# Point mutations in a minibinder against an Enterobacterales histidine kinase

An arginine set between an aspartate and a glutamate on one helical face distinguishes the site examined here, which also offers several leucines and valines. The target is a histidine kinase from Enterobacterales, and the sequence shown may represent a single domain of it.

Target sequence: MEQITSTESQLAESFKDLGAQYASEREVLSKIYNDLSHKNNTISNKDIILALLQLLEEEKDVIKLDIYRQALEIVVQQTPDDASY

Starting minibinder, 93 residues: SSPREELTRELDGIAERFLNIFRGNIAMYSGEIRKAPPGERKALGRLYAARVRSLIQALTLYLYREAGGNPSPITARKLAMMKEALAEFIAAH

Backbone model:
Amino acid sequence: MEQITSTESQLAESFKDLGAQYASEREVLSKIYNDLSHKNNTISNKDIILALLQLLEEEKDVIKLDIYRQALEIVVQQTPDDASY
Amino acid sequence: SSPREELTRELDGIAERFLNIFRGNIAMYSGEIRKAPPGERKALGRLYAARVRSLIQALTLYLYREAGGNPSPITARKLAMMKEALAEFIAAH
Repeated sequence: MEQITSTESQLAESFKDLGAQYASEREVLSKIYNDLSHKNNTISNKDIILALLQLLEEEKDVIKLDIYRQALEIVVQQTPDDASY
Repeated sequence: SSPREELTRELDGIAERFLNIFRGNIAMYSGEIRKAPPGERKALGRLYAARVRSLIQALTLYLYREAGGNPSPITARKLAMMKEALAEFIAAH
């Protein structure tokens, strides 16, 4: 069976499923994932969140900040631990 | 040090970085509002407040989840300070 790790597999598949309204966020997430894959054998949501955190710390363009904010929310929401209120 | 203590230190550091990002973002949004035509400023303030509130909610979810539902007092304080910064932003705009 082709399951490797559910977290890593979920991240790769979820980036493909974001759709046209999140094209910029998908590009950002894909670039982060791709860059991390050159350094690590496994990539977690935390790795992606820390990369987004650095982008948020360095960026001064309001439009890019909104893209990075939305990307962060996507990553956090795609790994729900407890969906109850 | 124990794995739990190391996790707590790491999450407290991440919470501090989040707070610094919030303060910087709020300062930048306030600058954008001041540049905007007077008739557009309240609507822009509401837009930016909604964006910052959404971010606080996501960061809160992340930090609570990583802490097993029990964040440290330092992490909880940093989250509260972000909410205070949002309240001050709303009051100013």

The binder engages the site with two helices. Helix 1 runs past target K46, L50, L53, L56 and E57 toward K60, V62 and L65. Helix 2 meets the target's central arginine, R69, its acidic neighbours D66 and E73, and the nonpolar I49, L72 and V76.

All structures and effects on binding are computed, so they are plausible estimates rather than measurements. Each design adds one mutation to the incumbent, the best design up to that point, and is compared with it.

## Design 1: R17K

Binder R17, in helix 1, lies against target L53 and forms a salt bridge with E57. Its replacement by lysine is predicted to be neutral, and the starting design remains the incumbent.

K17 keeps the L53 contact without the salt bridge, while binder N25 gains a contact with target L65. The ion pair therefore appears dispensable, at least when a flexible, positive side chain remains.

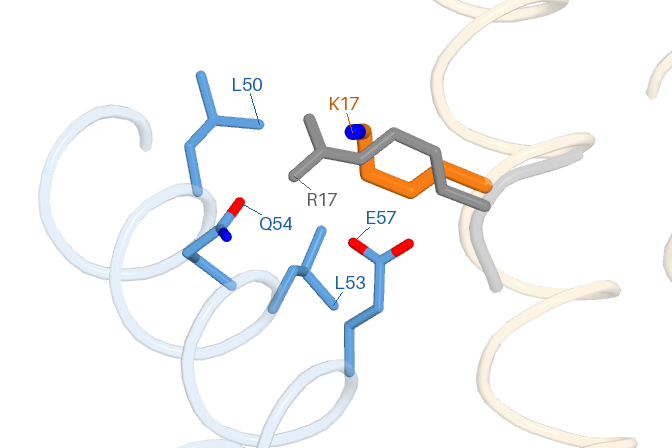
R17K beside target L50, L53, Q54 and E57, with the old side chain in gray, the new one in orange and target residues in blue. Only one of the repeated predictions is pictured each time, with dashes for its possible hydrogen bonds; some don't hold up in repeat predictions, and the text doesn't count them.

## Design 2: S54G

In helix 2, binder S54 forms a hydrogen bond with target E73. With glycine here, the design ranks about level with the incumbent and is not carried forward.

G54 only grazes E73. The lost hydrogen bond probably contributes little, as is common where water can replace a polar partner.

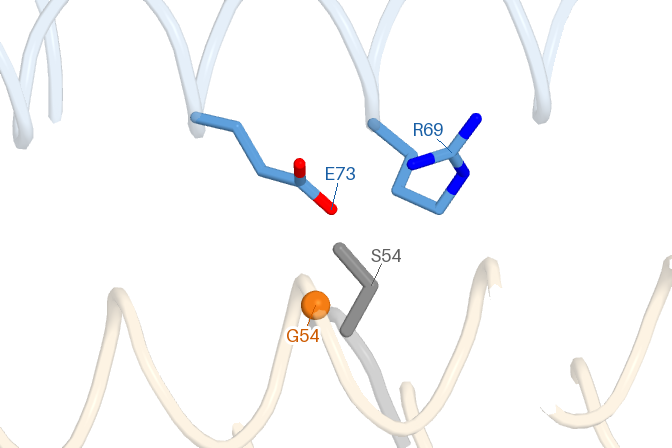
S54G with target R69 and E73.

## Design 3: Y29F

This mutation removes the hydroxyl from binder Y29, a helix 1 residue that rests on target V62. The score is essentially unchanged, so tyrosine stays.

F29 contacts target R69 instead of V62. The hydroxyl seems unnecessary, and an aromatic ring may serve comparably against either neighbour.

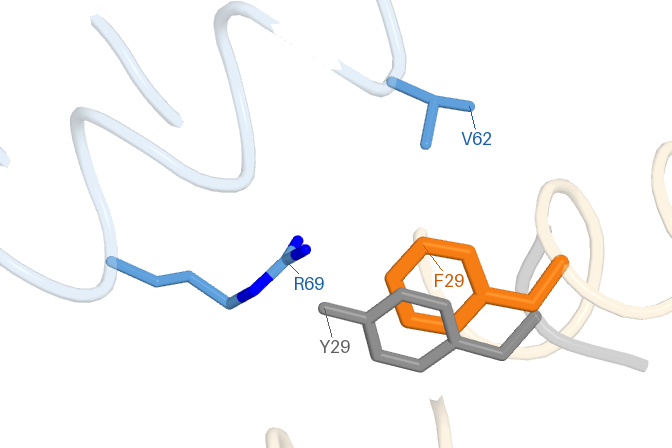
Y29F with target V62 and R69.

## Design 4: D12E

Binder D12, in helix 1, makes no persistent contact with the target. Lengthening it to glutamate yields a design that scores on a par with the incumbent and is set aside.

E12 also has no stable partner on the target. Keeping the same charge outside the interface presumably leaves the interaction undisturbed.

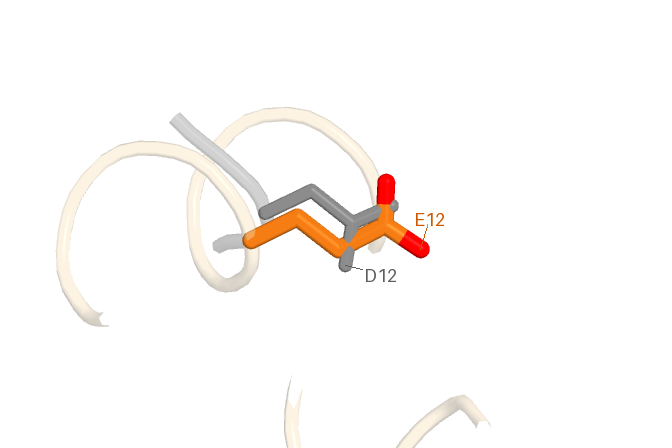
D12E, with no target residue near enough to be drawn.

## Design 5: N20K

Lysine introduces a positive charge in place of binder N20, another helix 1 residue without a lasting target contact. The mutation is predicted to be neutral and is not retained.

K20 does not engage the target either. On helix 2, binder R65 picks up a contact with target T79, without evident benefit.

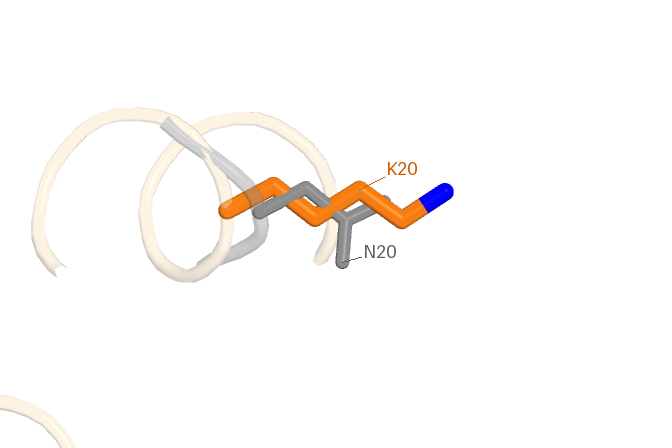
N20K, with no target residue within drawing range.

## Design 6: R65K

Binder R65, in helix 2, donates a hydrogen bond to the backbone of target V76 and leans on D81. The lysine design is neither superior nor inferior by the score, and the incumbent stands.

K65 gives up both interactions and merely brushes target T79. This suggests that the arginine's particular contacts add little at this edge of the site.

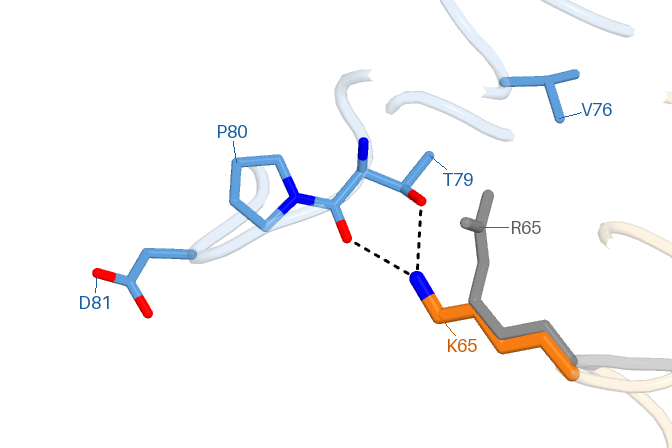
R65K with target V76, T79, P80 and D81.

## Design 7: R17F

An aromatic ring replaces binder R17, which covers target L53 and pairs with E57. This design ranks worse than the incumbent, so arginine is kept.

F17 contacts both L53 and E57 but cannot form a salt bridge. That loss alone is an unlikely cause, since lysine also loses the bridge and carries no penalty. More plausibly, a rigid, bulky ring is a poor neighbour for the E57 carboxylate.

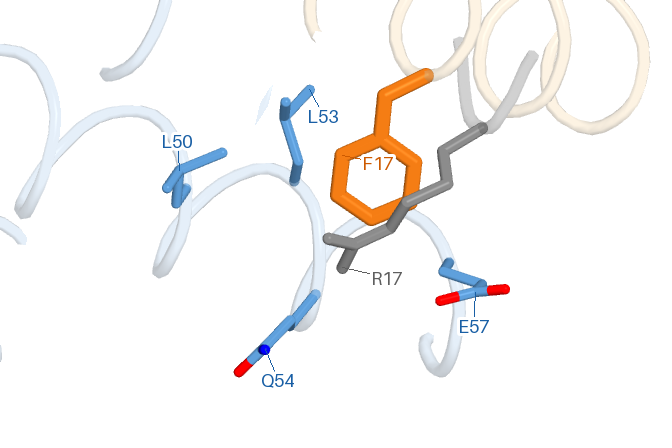
R17F with target L50, L53, Q54 and E57.

## Design 8: R65P

Proline takes the place of binder R65, the helix 2 residue that reaches target D81 and the V76 backbone. The design scores far below the incumbent and is dropped.

No reliable binding pose emerges, so new contacts cannot be assigned. Because lysine sheds the arginine's contacts harmlessly, the likely problem is the backbone. Proline lacks an amide hydrogen and may distort the helix that presents much of the interface.

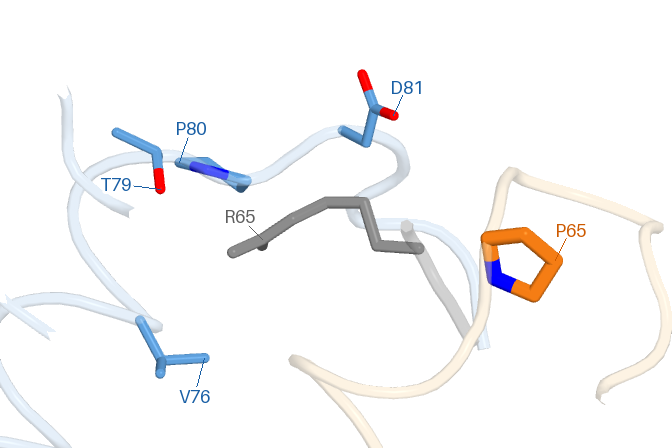
R65P superimposed on the incumbent's pose, with target V76, T79, P80 and D81.

## Design 9: M28I

Binder M28, in helix 1, sits among target K60, V62 and L65. Exchanging it for isoleucine is predicted to be beneficial, and this design becomes the incumbent.

I28 retains K60 and L65 but no longer contacts V62, so additional contacts do not explain the gain. A compact, branched side chain may fit this spot more neatly, or lose less conformational freedom on binding than methionine does.

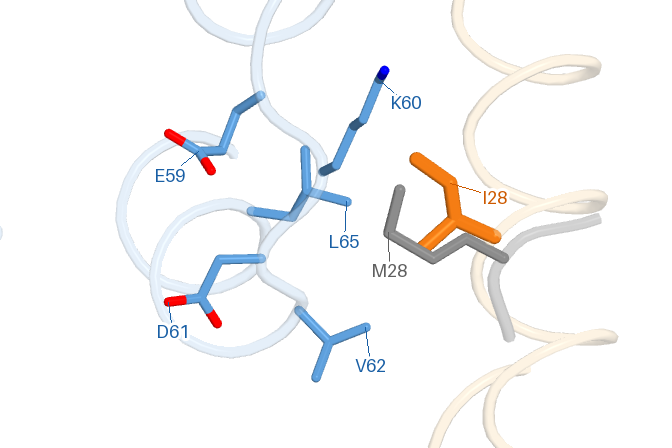
M28I with target E59, K60, D61, V62 and L65.

## Design 10: R17M

On the M28I background, methionine replaces binder R17, which still touches target L53 and pairs with E57. The ranking hardly moves, and the mutation is not adopted.

M17 preserves only the L53 contact, indicating that positive charge is not required here. Arginine, lysine and methionine are all long and flexible, which may be what separates them from phenylalanine.

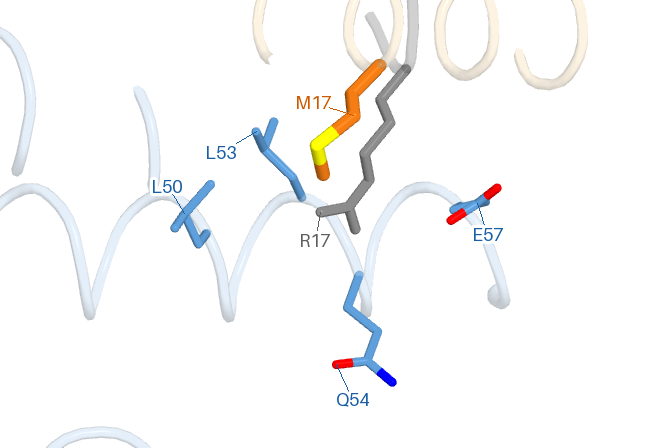
R17M with target L50, L53, Q54 and E57.

## Design 11: S54W

Binder S54, the hydrogen-bond partner of target E73, is enlarged to tryptophan. The result is inferior by the score, leaving the M28I design as the incumbent.

Despite its size, W54 makes only glancing contact with target R69 and E73. Glycine tolerates the loss of the hydrogen bond, so bulk is the more probable cause. The indole apparently finds no pocket between these charged side chains.

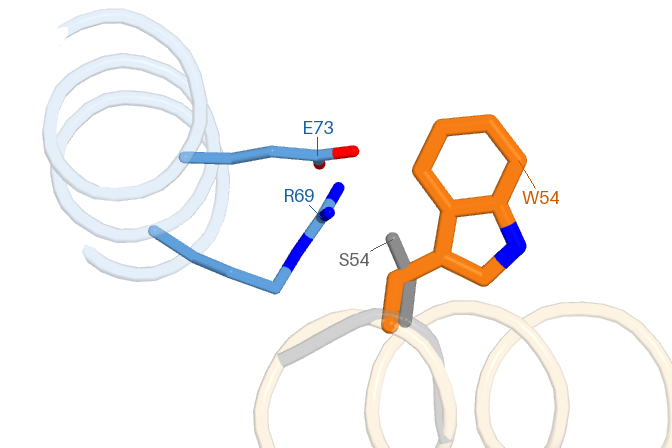
S54W with target R69 and E73.

## Design 12: A58I

The methyl group of binder A58, in helix 2, contacts target E73 and V76 in the incumbent. With isoleucine at this position the design ranks better, and A58I is carried forward alongside M28I.

I58 keeps both contacts and extends to target L72. Nearby, binder S54 now lies against target R69 and forms a hydrogen bond with it. The larger aliphatic group probably fills nonpolar space that alanine leaves open, although the new S54 interactions may also contribute.

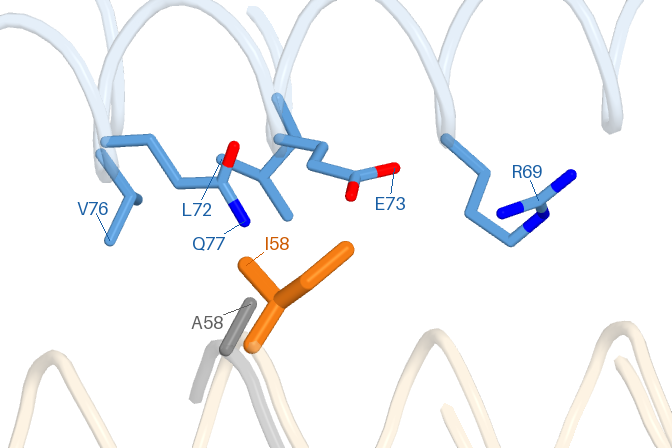
A58I with target R69, L72, E73, V76 and Q77.

## Design 13: N25T

Binder N25, in helix 1, forms a hydrogen bond with the backbone of target L56 and rests against L65. Threonine here is predicted to be neutral, so the incumbent is unchanged.

T25 loses the hydrogen bond and scarcely reaches L65, while binder S54 gains a hydrogen bond with target E73. Either the asparagine's contacts matter little or the changes offset one another.

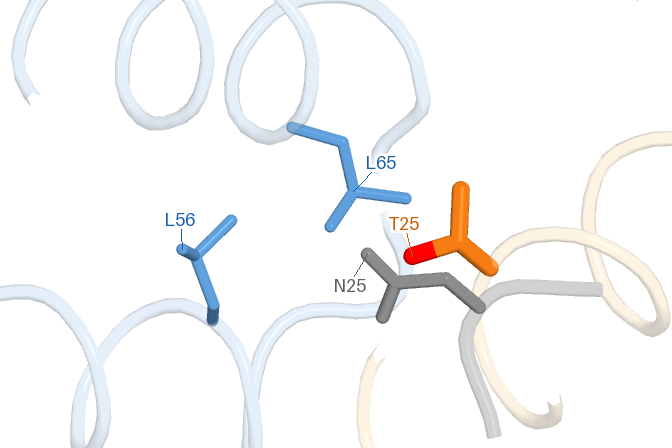
N25T with target L56 and L65.

## Design 14: Y29I

Isoleucine replaces binder Y29, whose side chain lies on target V62. The mutation is predicted to be deleterious and is not kept.

I29 has only marginal contact with V62. Elsewhere, binder Y48 meets V62, binder I58 reaches target Q77, and binder S54 gains a hydrogen bond with E73 while losing its packing against R69. Given that phenylalanine is tolerated, position 29 seems to need the reach or flat surface of an aromatic ring.

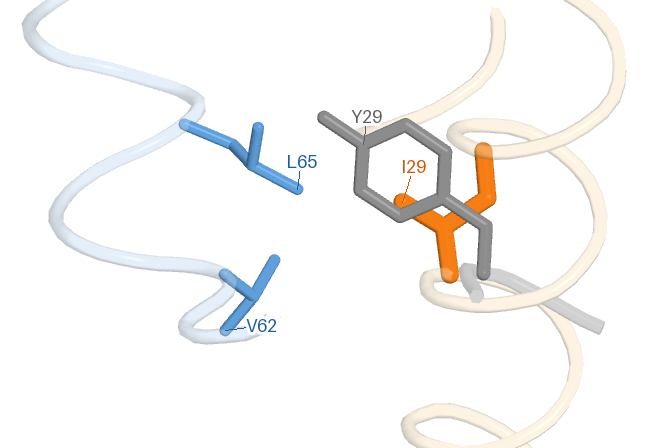
Y29I with target V62 and L65.

## Design 15: L59A

In the incumbent, binder L59 of helix 2 only skims target L53 and L72. Truncated to alanine, it gives a design that scores above the incumbent and takes its place.

A59 has no persistent target contact. Packing is also lost between binder N25 and target L65, and between binder L55 and target R69. The contacts thus do not explain the improvement. One possibility is that a smaller residue beside I58 relieves crowding and lets the helices settle more favorably.

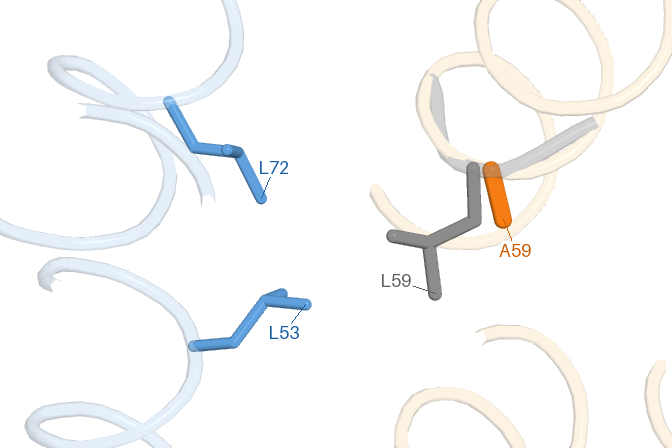
L59A with target L53 and L72.

## Design 16: I28V

Binder I28, which contacts target K60 and L65, is shortened by one carbon to valine. The two designs are about equal by the score, and isoleucine is retained.

V28 touches the same target residues. A compact, β-branched side chain appears sufficient here, with little owed to the extra carbon.

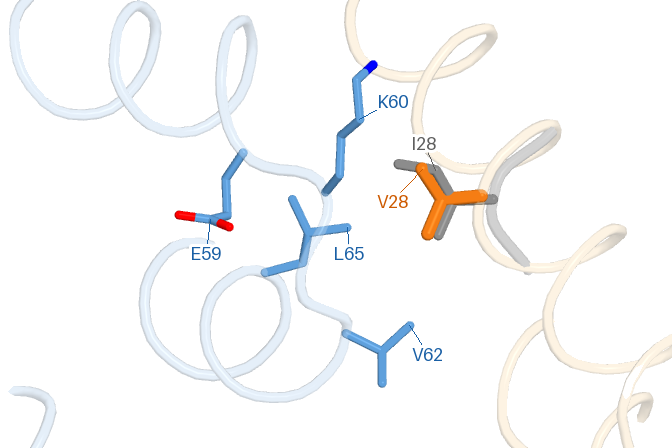
I28V with target E59, K60, V62 and L65.

## Resulting design

The best design overall is design 15, which combines M28I, A58I and L59A. It ranks far better than the starting design, and its interface is predicted with confidence.

Sequence: SSPREELTRELDGIAERFLNIFRGNIAIYSGEIRKAPPGERKALGRLYAARVRSLIQIATLYLYREAGGNPSPITARKLAMMKEALAEFIAAH

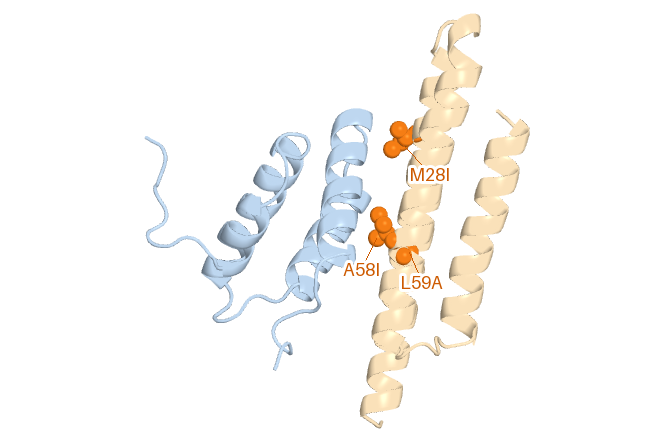
The whole final complex, with the target in pale blue, the binder in pale orange and the side chains changed by M28I, A58I and L59A as orange spheres.

## What the predictions favor against this target

The modelled interface is a nonpolar strip bordered by ion pairs. Binder I14, F18 and I21 cover target L50, L53 and L56, while binder I58, L61 and Y62 gather around target V76 and extend to I49 and L72. Binder E10, R17 and R51 pair with target K46, E57 and D66, respectively. Of these binder positions, only 17 and 58 are varied, so the roles of the others rest on the predicted structure alone.

The predictions favor a compact, branched aliphatic residue at binder position 28, against target K60 and L65, and isoleucine over alanine at 58, against target L72 and V76. With I58 present, they prefer alanine to leucine at 59. Position 29 is best served by an aromatic ring, 17 by a long, flexible side chain that need not be charged, and 54 by a small residue. The individual polar contacts at binder positions 17, 25, 54 and 65 appear dispensable.

The substitutions to avoid, by these predictions, are phenylalanine at 17 beside target E57, tryptophan at 54 beside target R69 and E73, isoleucine in place of the ring at 29 and, above all, proline at 65 in helix 2.